Designing a minibinder for a Parabacteroides RelE/ParE toxin

The target is a type II toxin-antitoxin system RelE/ParE family toxin from unclassified Parabacteroides.

Target sequence: MEERRIIWLPRAIEDVEEHCAFLAEVNEKRAEELFNLFFSVTDILISHPYIGAKESFLLDFSACYRYLVVWNNYKIIYEVTKEVIFIHTVWDCRKNPLEITVL

Starting binder: DLEEELEEIMRAALRRVARFLREKSDSGDDGVVEVAEFFHDQVRELKRRLRELGADDVTTLRILLQFIREFLEAFNEFRRR

Co-folded model of the target and the binder:
């Protein structure tokens, strides 16, 4: 029963690639650190699945959505089930692309 | 030549992904969760193999991001069926 596995859903994989590729354009070493950190932080969930804070904006469907924060601005949204921990999305809370593109 | 060997390891992983996706398509199984699980295992294994061959951190990242990019393209095509 301690066989929970972490499954990165495709949306989360795409988010990780986008965040790391964007950062790599300005700092490849920092991008590598971020990439590794996403996986190391989520691996902690195998042993501590409820360590993340509850995600209140998603309570209308699921009581199990939680999040971890990386570097104070990447929010990893995950869901705990009996056998699997799903990584759903990785948000960059600092990014405001609509305002950047207006400039 | 180290670069060629590292690239070949990535290409071998992509071939395993393509085979896995074809098997899921042939069975008619939705399989999104199993595909994601298989992909995550491949990323972890690819990272390990690159580090064993002495790839530095930046080279490892470049190859992993390329692998992810190509996986996503293959996965999107799998879903269209």
């Amino acid at each position: 029963m301690e066989e929970r596995r972490i499954i990165w859903l495709p949306r989360a994989i795409e988010d990780v690639e986008e965040h790391c590729a964007f950062l790599a354009e300005v700092n490849e070493k920092r991008a590598e650190e971020l990439f590794n950190l996403f996986f190391s932080v989520t691996d902690i969930l195998i042993s501590h699945p409820y360590i993340g804070a509850k995600e209140s904006f998603l309570l209308d469907f699921s009581a199990c959505y939680r999040y971890l924060v990386v570097w104070n601005n990447y929010k990893i949204i995950y869901e705990v089930t009996k056998e699997v921990i799903f990584i759903h999305t990785v948000w960059d809370c600092r990014k405001n692309p609509l305002e950047i593109t207006v400039l | 030549d180290l670069e060629e060997e590292l690239e070949e390891i990535m290409r071998a992983a992509l071939r395993r992904v393509a085979r896995f996706l074809r098997e899921k398509s042939d069975s008619g199984d939705d399989g999104v969760v199993e595909v994601a699980e298989f992909f995550h295992d491949q990323v972890r294994e690819l990272k390990r193999r690159l580090r064993e061959l002495g790839a530095d951190d930046v080279t490892t990242l470049r190859i992993l991001l390329q692998f992810i990019r190509e996986f996503l393209e293959a996965f999107n095509e799998f879903r269209r069926r």

All structures and effects described here are computed predictions about the interface, not measurements.

What does A36M/F39W/V58A/I68W do to the starting binder? Predicted affinity is far lower. Originally, A36 in binder helix 2 grazes target residues I7 to P10, and F39 rests on target I13. In helix 3, V58 meets target E28, and I68 meets target E17 and F35. The variant has no reliable placement. Three side chains grow, so crowding is plausible, but no single replacement can be blamed. The starting design remains the baseline.

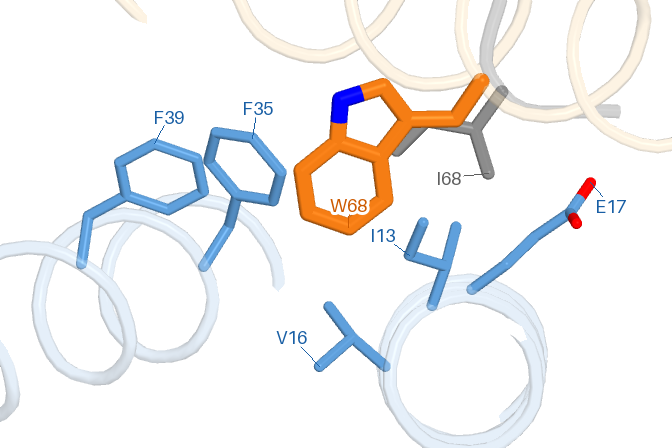
I68W near target I13, V16, E17, F35 and F39, with the old side chain gray, the new one orange and target residues blue. The close-ups each come from a single predicted structure, whose polar contacts are dashed; the text follows the consensus of the predictions, so the two can differ.

How does D57S fare by itself? It is predicted to be strongly deleterious. Binder D57, in helix 3, lies against the similarly charged target E32. Removing that charge might seem useful, yet the model can no longer dock the binder with confidence. The contacts do not explain this result, and D57 stays.

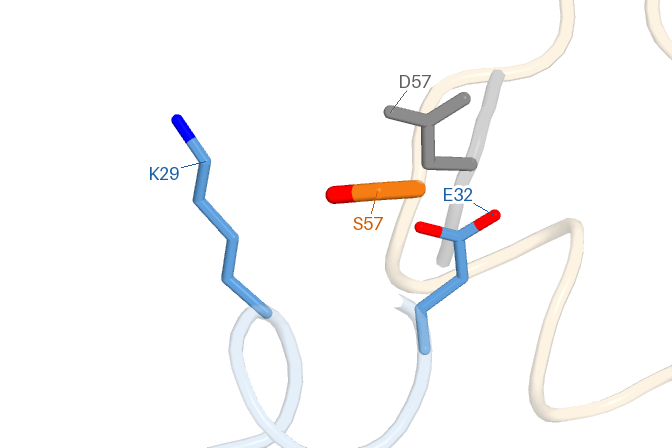
D57S beside target K29 and E32.

What follows from the charge reversal E37K? The binder is predicted to bind worse. E37, in helix 2, forms a salt bridge with target R5 and leans on I7 in the same strand. Lysine instead brings a positive charge up to R5, probably turning attraction into repulsion. Binder H40 picks up target I6, but the bridge from binder R62 to target E28 disappears. The baseline keeps E37.

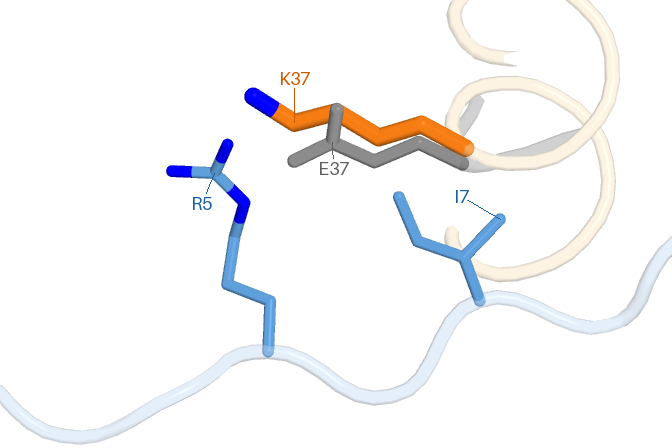
E37K next to target R5 and I7.

What is the effect of R44K/L61F? Predicted affinity is higher, and this becomes the baseline. Neither residue at binder position 44 holds a steady contact. L61, in helix 3, touches target A31, E32 and F35; phenylalanine keeps these and also reaches C20, A24 and E28. The ring probably fills this helical surface better, although it is not tested alone. The gain comes despite binder K47 losing its hydrogen bond to target N36, and binder L65 parting from target F35.

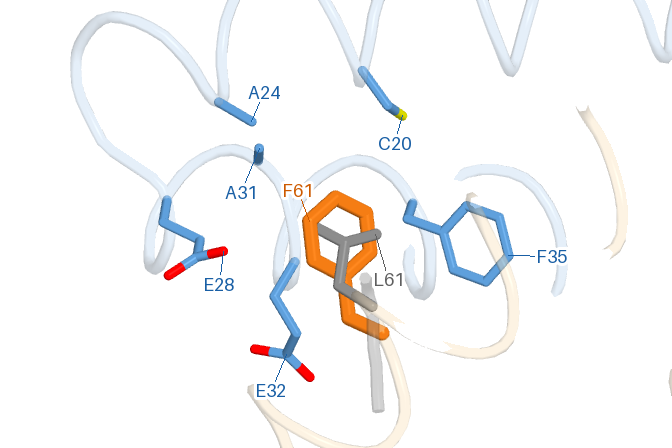
L61F among target C20, A24, E28, A31, E32 and F35.

How does the binder respond to A36E? The replacement is predicted to be very harmful. The alanine only brushes target I7, W8 and P10. Glutamate presses against I7, and binder H40 gains contact with W8, but a likely cost is placing a charge in a cramped, largely nonpolar spot. The alanine is retained.

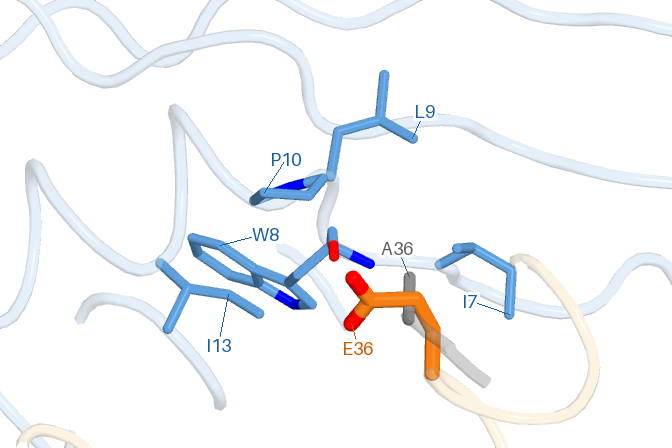
A36E alongside target I7, W8, L9, P10 and I13.

Where does V58L/F61H lead? This pair is predicted to bind much worse and is set aside. In the baseline, V58 touches target E28 and F61 spreads across the neighboring helical surface; afterward, the binding arrangement is uncertain. Histidine is smaller and more polar than phenylalanine and may suit that patch poorly, though the leucine could also contribute.

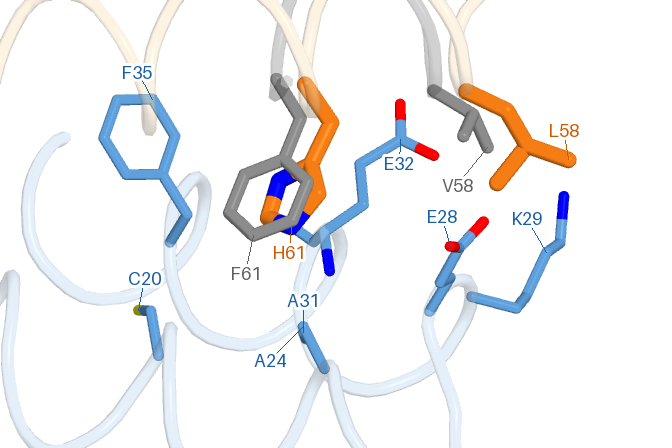
F61H and V58L near target C20, A24, E28, K29, A31, E32 and F35.

What about Q66E/F75Y, both in helix 3? The combination is predicted to be neutral. Binder position 66 has no lasting contact before or after, and tyrosine sits on target P10 just as phenylalanine does. Either ring appears able to cover the proline. The baseline is unchanged.

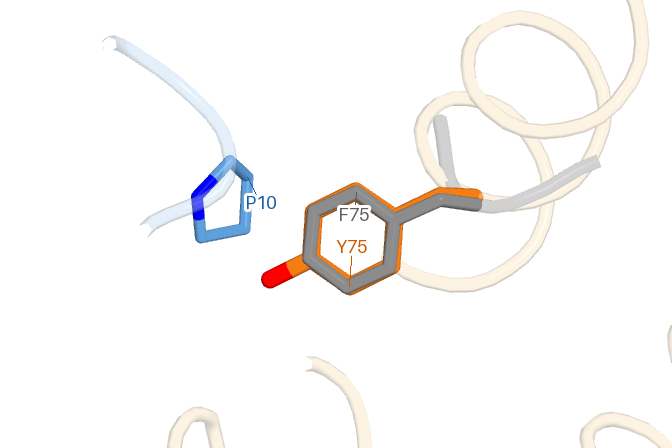
F75Y against target P10.

What happens with E37I/L65S? Predicted affinity drops sharply, so neither replacement is kept. Isoleucine cannot make the bridge from E37 to target R5, and serine is short and polar where L65, in helix 3, lies across target E17, C20 and A21. No trustworthy complex emerges, and the two possible costs cannot be separated.

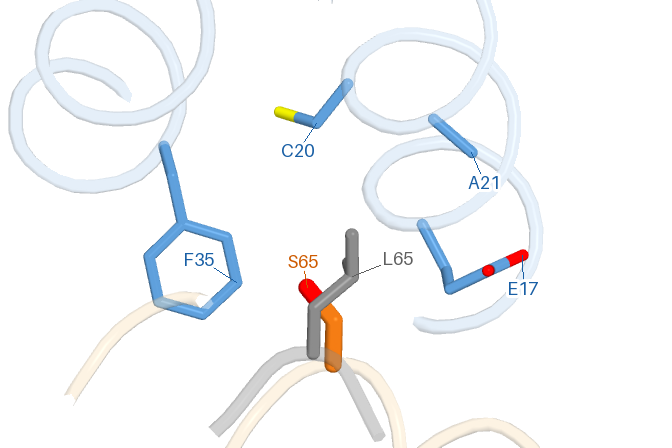
L65S facing target E17, C20, A21 and F35.

What comes of R62I/R69K? Predicted affinity is about the same. These helix 3 arginines form salt bridges with target E28 and E17, respectively. The new side chains still touch those partners, but both bridges vanish, as does the contact of binder F61 with E28. These charge pairs therefore seem to add little, perhaps because water competes for them. The baseline keeps its arginines.

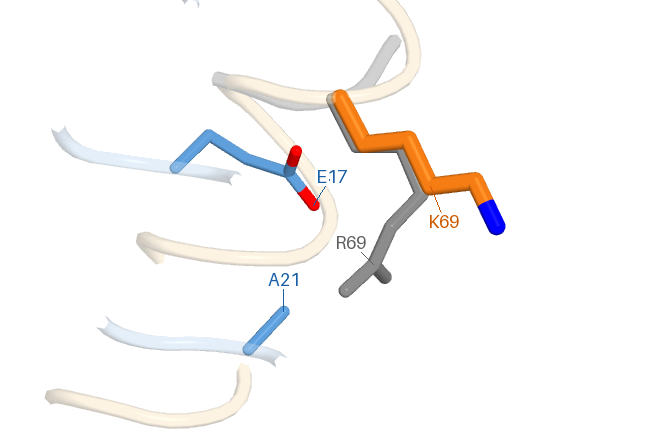
R69K near target E17 and A21.

How does E37I/F39Y/F61Y/L72F compare with the baseline? It is predicted to bind far worse and is discarded. The bridge to target R5 is again given up. Hydroxyl groups are added to binder F39, by target I13, and to the extensively packed F61, while a larger ring replaces binder L72 against target I13, E14 and E17. With no dependable structure for the variant, the cause remains open.

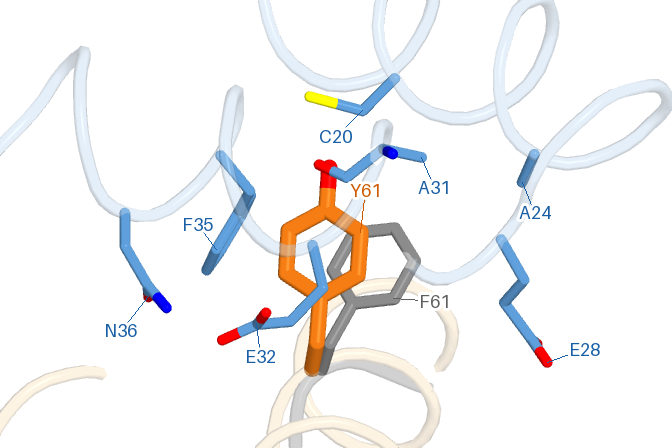
F61Y, with the variant laid onto the earlier design's pose, among target C20, A24, E28, A31, E32, F35 and N36.

What does V43F do in helix 2? It is predicted to be beneficial and joins the baseline. Valine makes no steady contact here, whereas phenylalanine reaches target F35 and F39. Binder I68 also gains contact with target I13. This step changes a single residue, so the credit is clear, and the likely reason is added hydrophobic packing between aromatic rings.

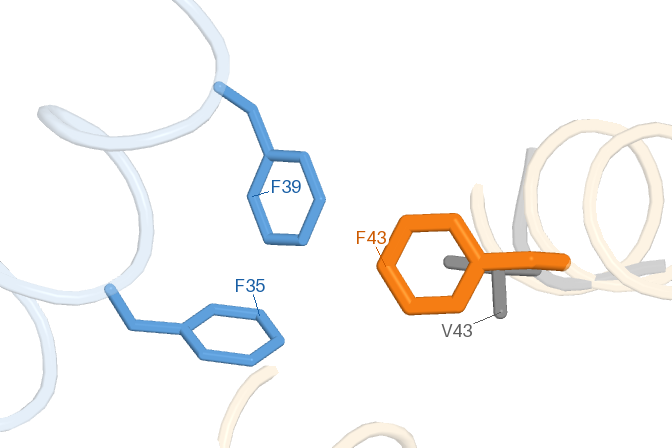
V43F with target F35 and F39.

Does I68L make a difference? It is predicted to be harmless, with no real gain. Leucine meets target I13, E17 and F35, as isoleucine does, suggesting that either branching pattern fits. Binder R69 adds packing against target E17, and binder F71 against target I13, to no evident benefit. I68 stays.

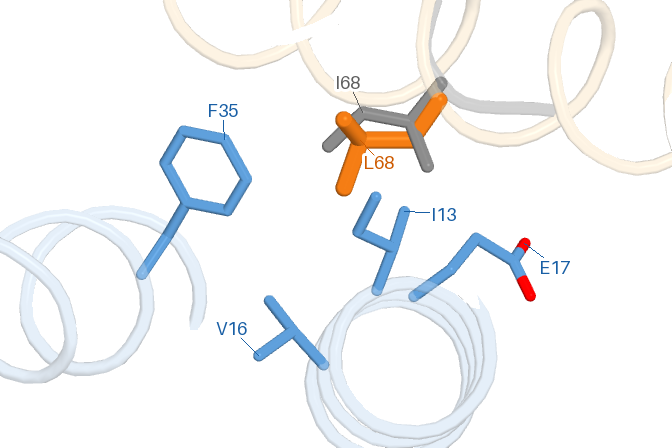
I68L amid target I13, V16, E17 and F35.

What is the result of E37V/R69W? Predicted affinity is lower, and the baseline stands. Valine still touches target I7 and tryptophan lies on target E17, but the salt bridges to R5 and E17 are gone. A new contact from binder H40 to target I7 does not compensate. Since the E17 bridge seemed dispensable earlier, losing the R5 bridge is the likelier cause, though the bulky tryptophan may matter too.

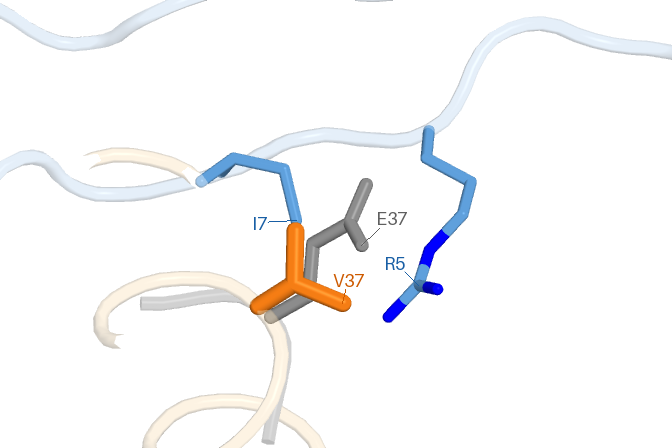
E37V beside target R5 and I7.

How does D29Y/D57G/V58I/F75Y turn out? The set is predicted to be helpful and becomes the baseline. Binder I58 extends from target E28 to K29 and E32, while G57 removes the negative charge near E32 and scarcely touches it. In helix 2, Y29 skims target F86, where aspartate had no steady partner, and Y75 stays on target P10. Broader packing and less repulsion are plausible contributors, but neither is isolated, and D57S shows that removing this charge does not by itself ensure a gain.

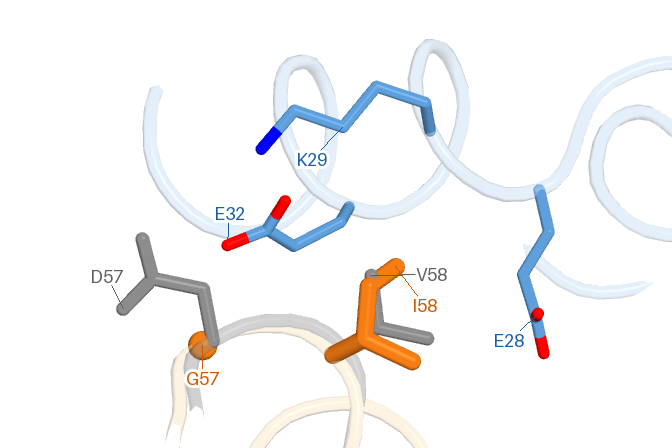
V58I and D57G by target E28, K29 and E32.

What does I68L do in this new setting? Once more, it is predicted to be neutral. Leucine keeps target I13, E17 and F35 and now adds V16, while binder R69 and F71 gain the same contacts as before. Extra contacts need not raise predicted affinity, and the baseline retains isoleucine.

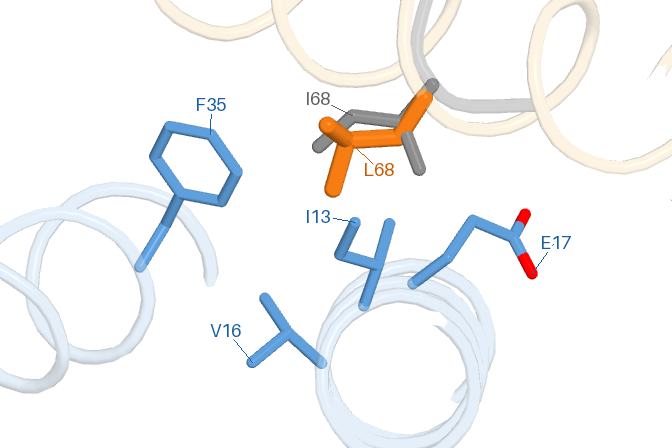
I68L with target I13, V16, E17 and F35.

What happens with F39L/F43I/F71Y/L72Y? The variant is predicted to bind worse and is not adopted. Binder L39 loses target I13, and I43 shifts to I13, abandoning target F35 and F39. Binder Y71 settles more closely on I13. Y72 hydrogen-bonds to target E14 and reaches P10, but gives up I13 and E17. Binder H40 and L65 also gain contacts. Losing the ring at position 43 is a reasonable suspect, given V43F, but the other replacements may share the blame.

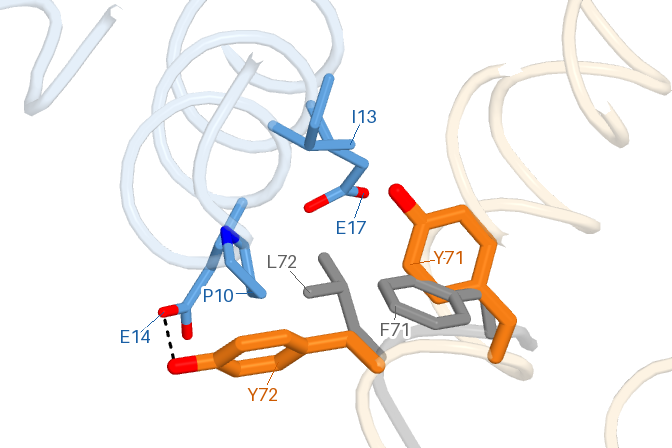
L72Y and F71Y near target P10, I13, E14 and E17.

The best design overall carries D29Y/V43F/R44K/D57G/V58I/L61F/F75Y. It has a confidently modelled interface and is predicted to bind far better than the start.

Final binder: DLEEELEEIMRAALRRVARFLREKSDSGYDGVVEVAEFFHDQFKELKRRLRELGADGITTFRILLQFIREFLEAYNEFRRR

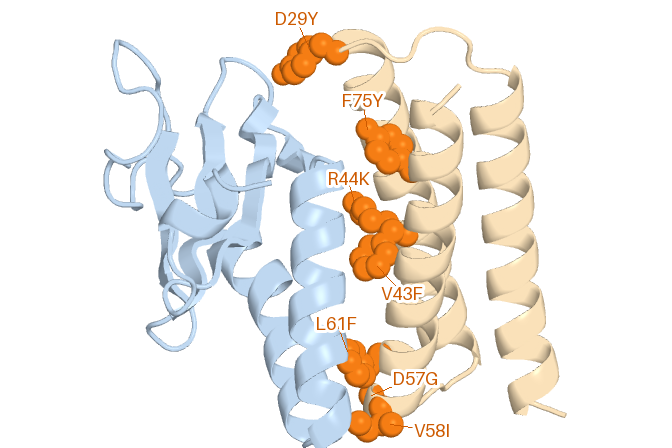
The final complex, with the target pale blue, the binder pale orange and side chains that differ from the start as orange spheres.

For this target, the predictions favor hydrophobic packing around its F35. That means phenylalanine at binder position 43, against target F35 and F39, and probably at 61, between target C20 and F35. The binder's L64, L65, L72 and isoleucine or leucine at 68 extend this surface, with F39 on target I13, I58 by target E28 to E32, and phenylalanine or tyrosine at 75 on target P10. Along the target's strand, they favor a small residue at binder position 36 and glutamate at 37 to pair with target R5, while the bridges from binder R62 and R69 appear optional. They argue against glutamate at 36, lysine at 37 and serine at 57 and, less certainly because these come only in combinations, against polar side chains at 61 and 65.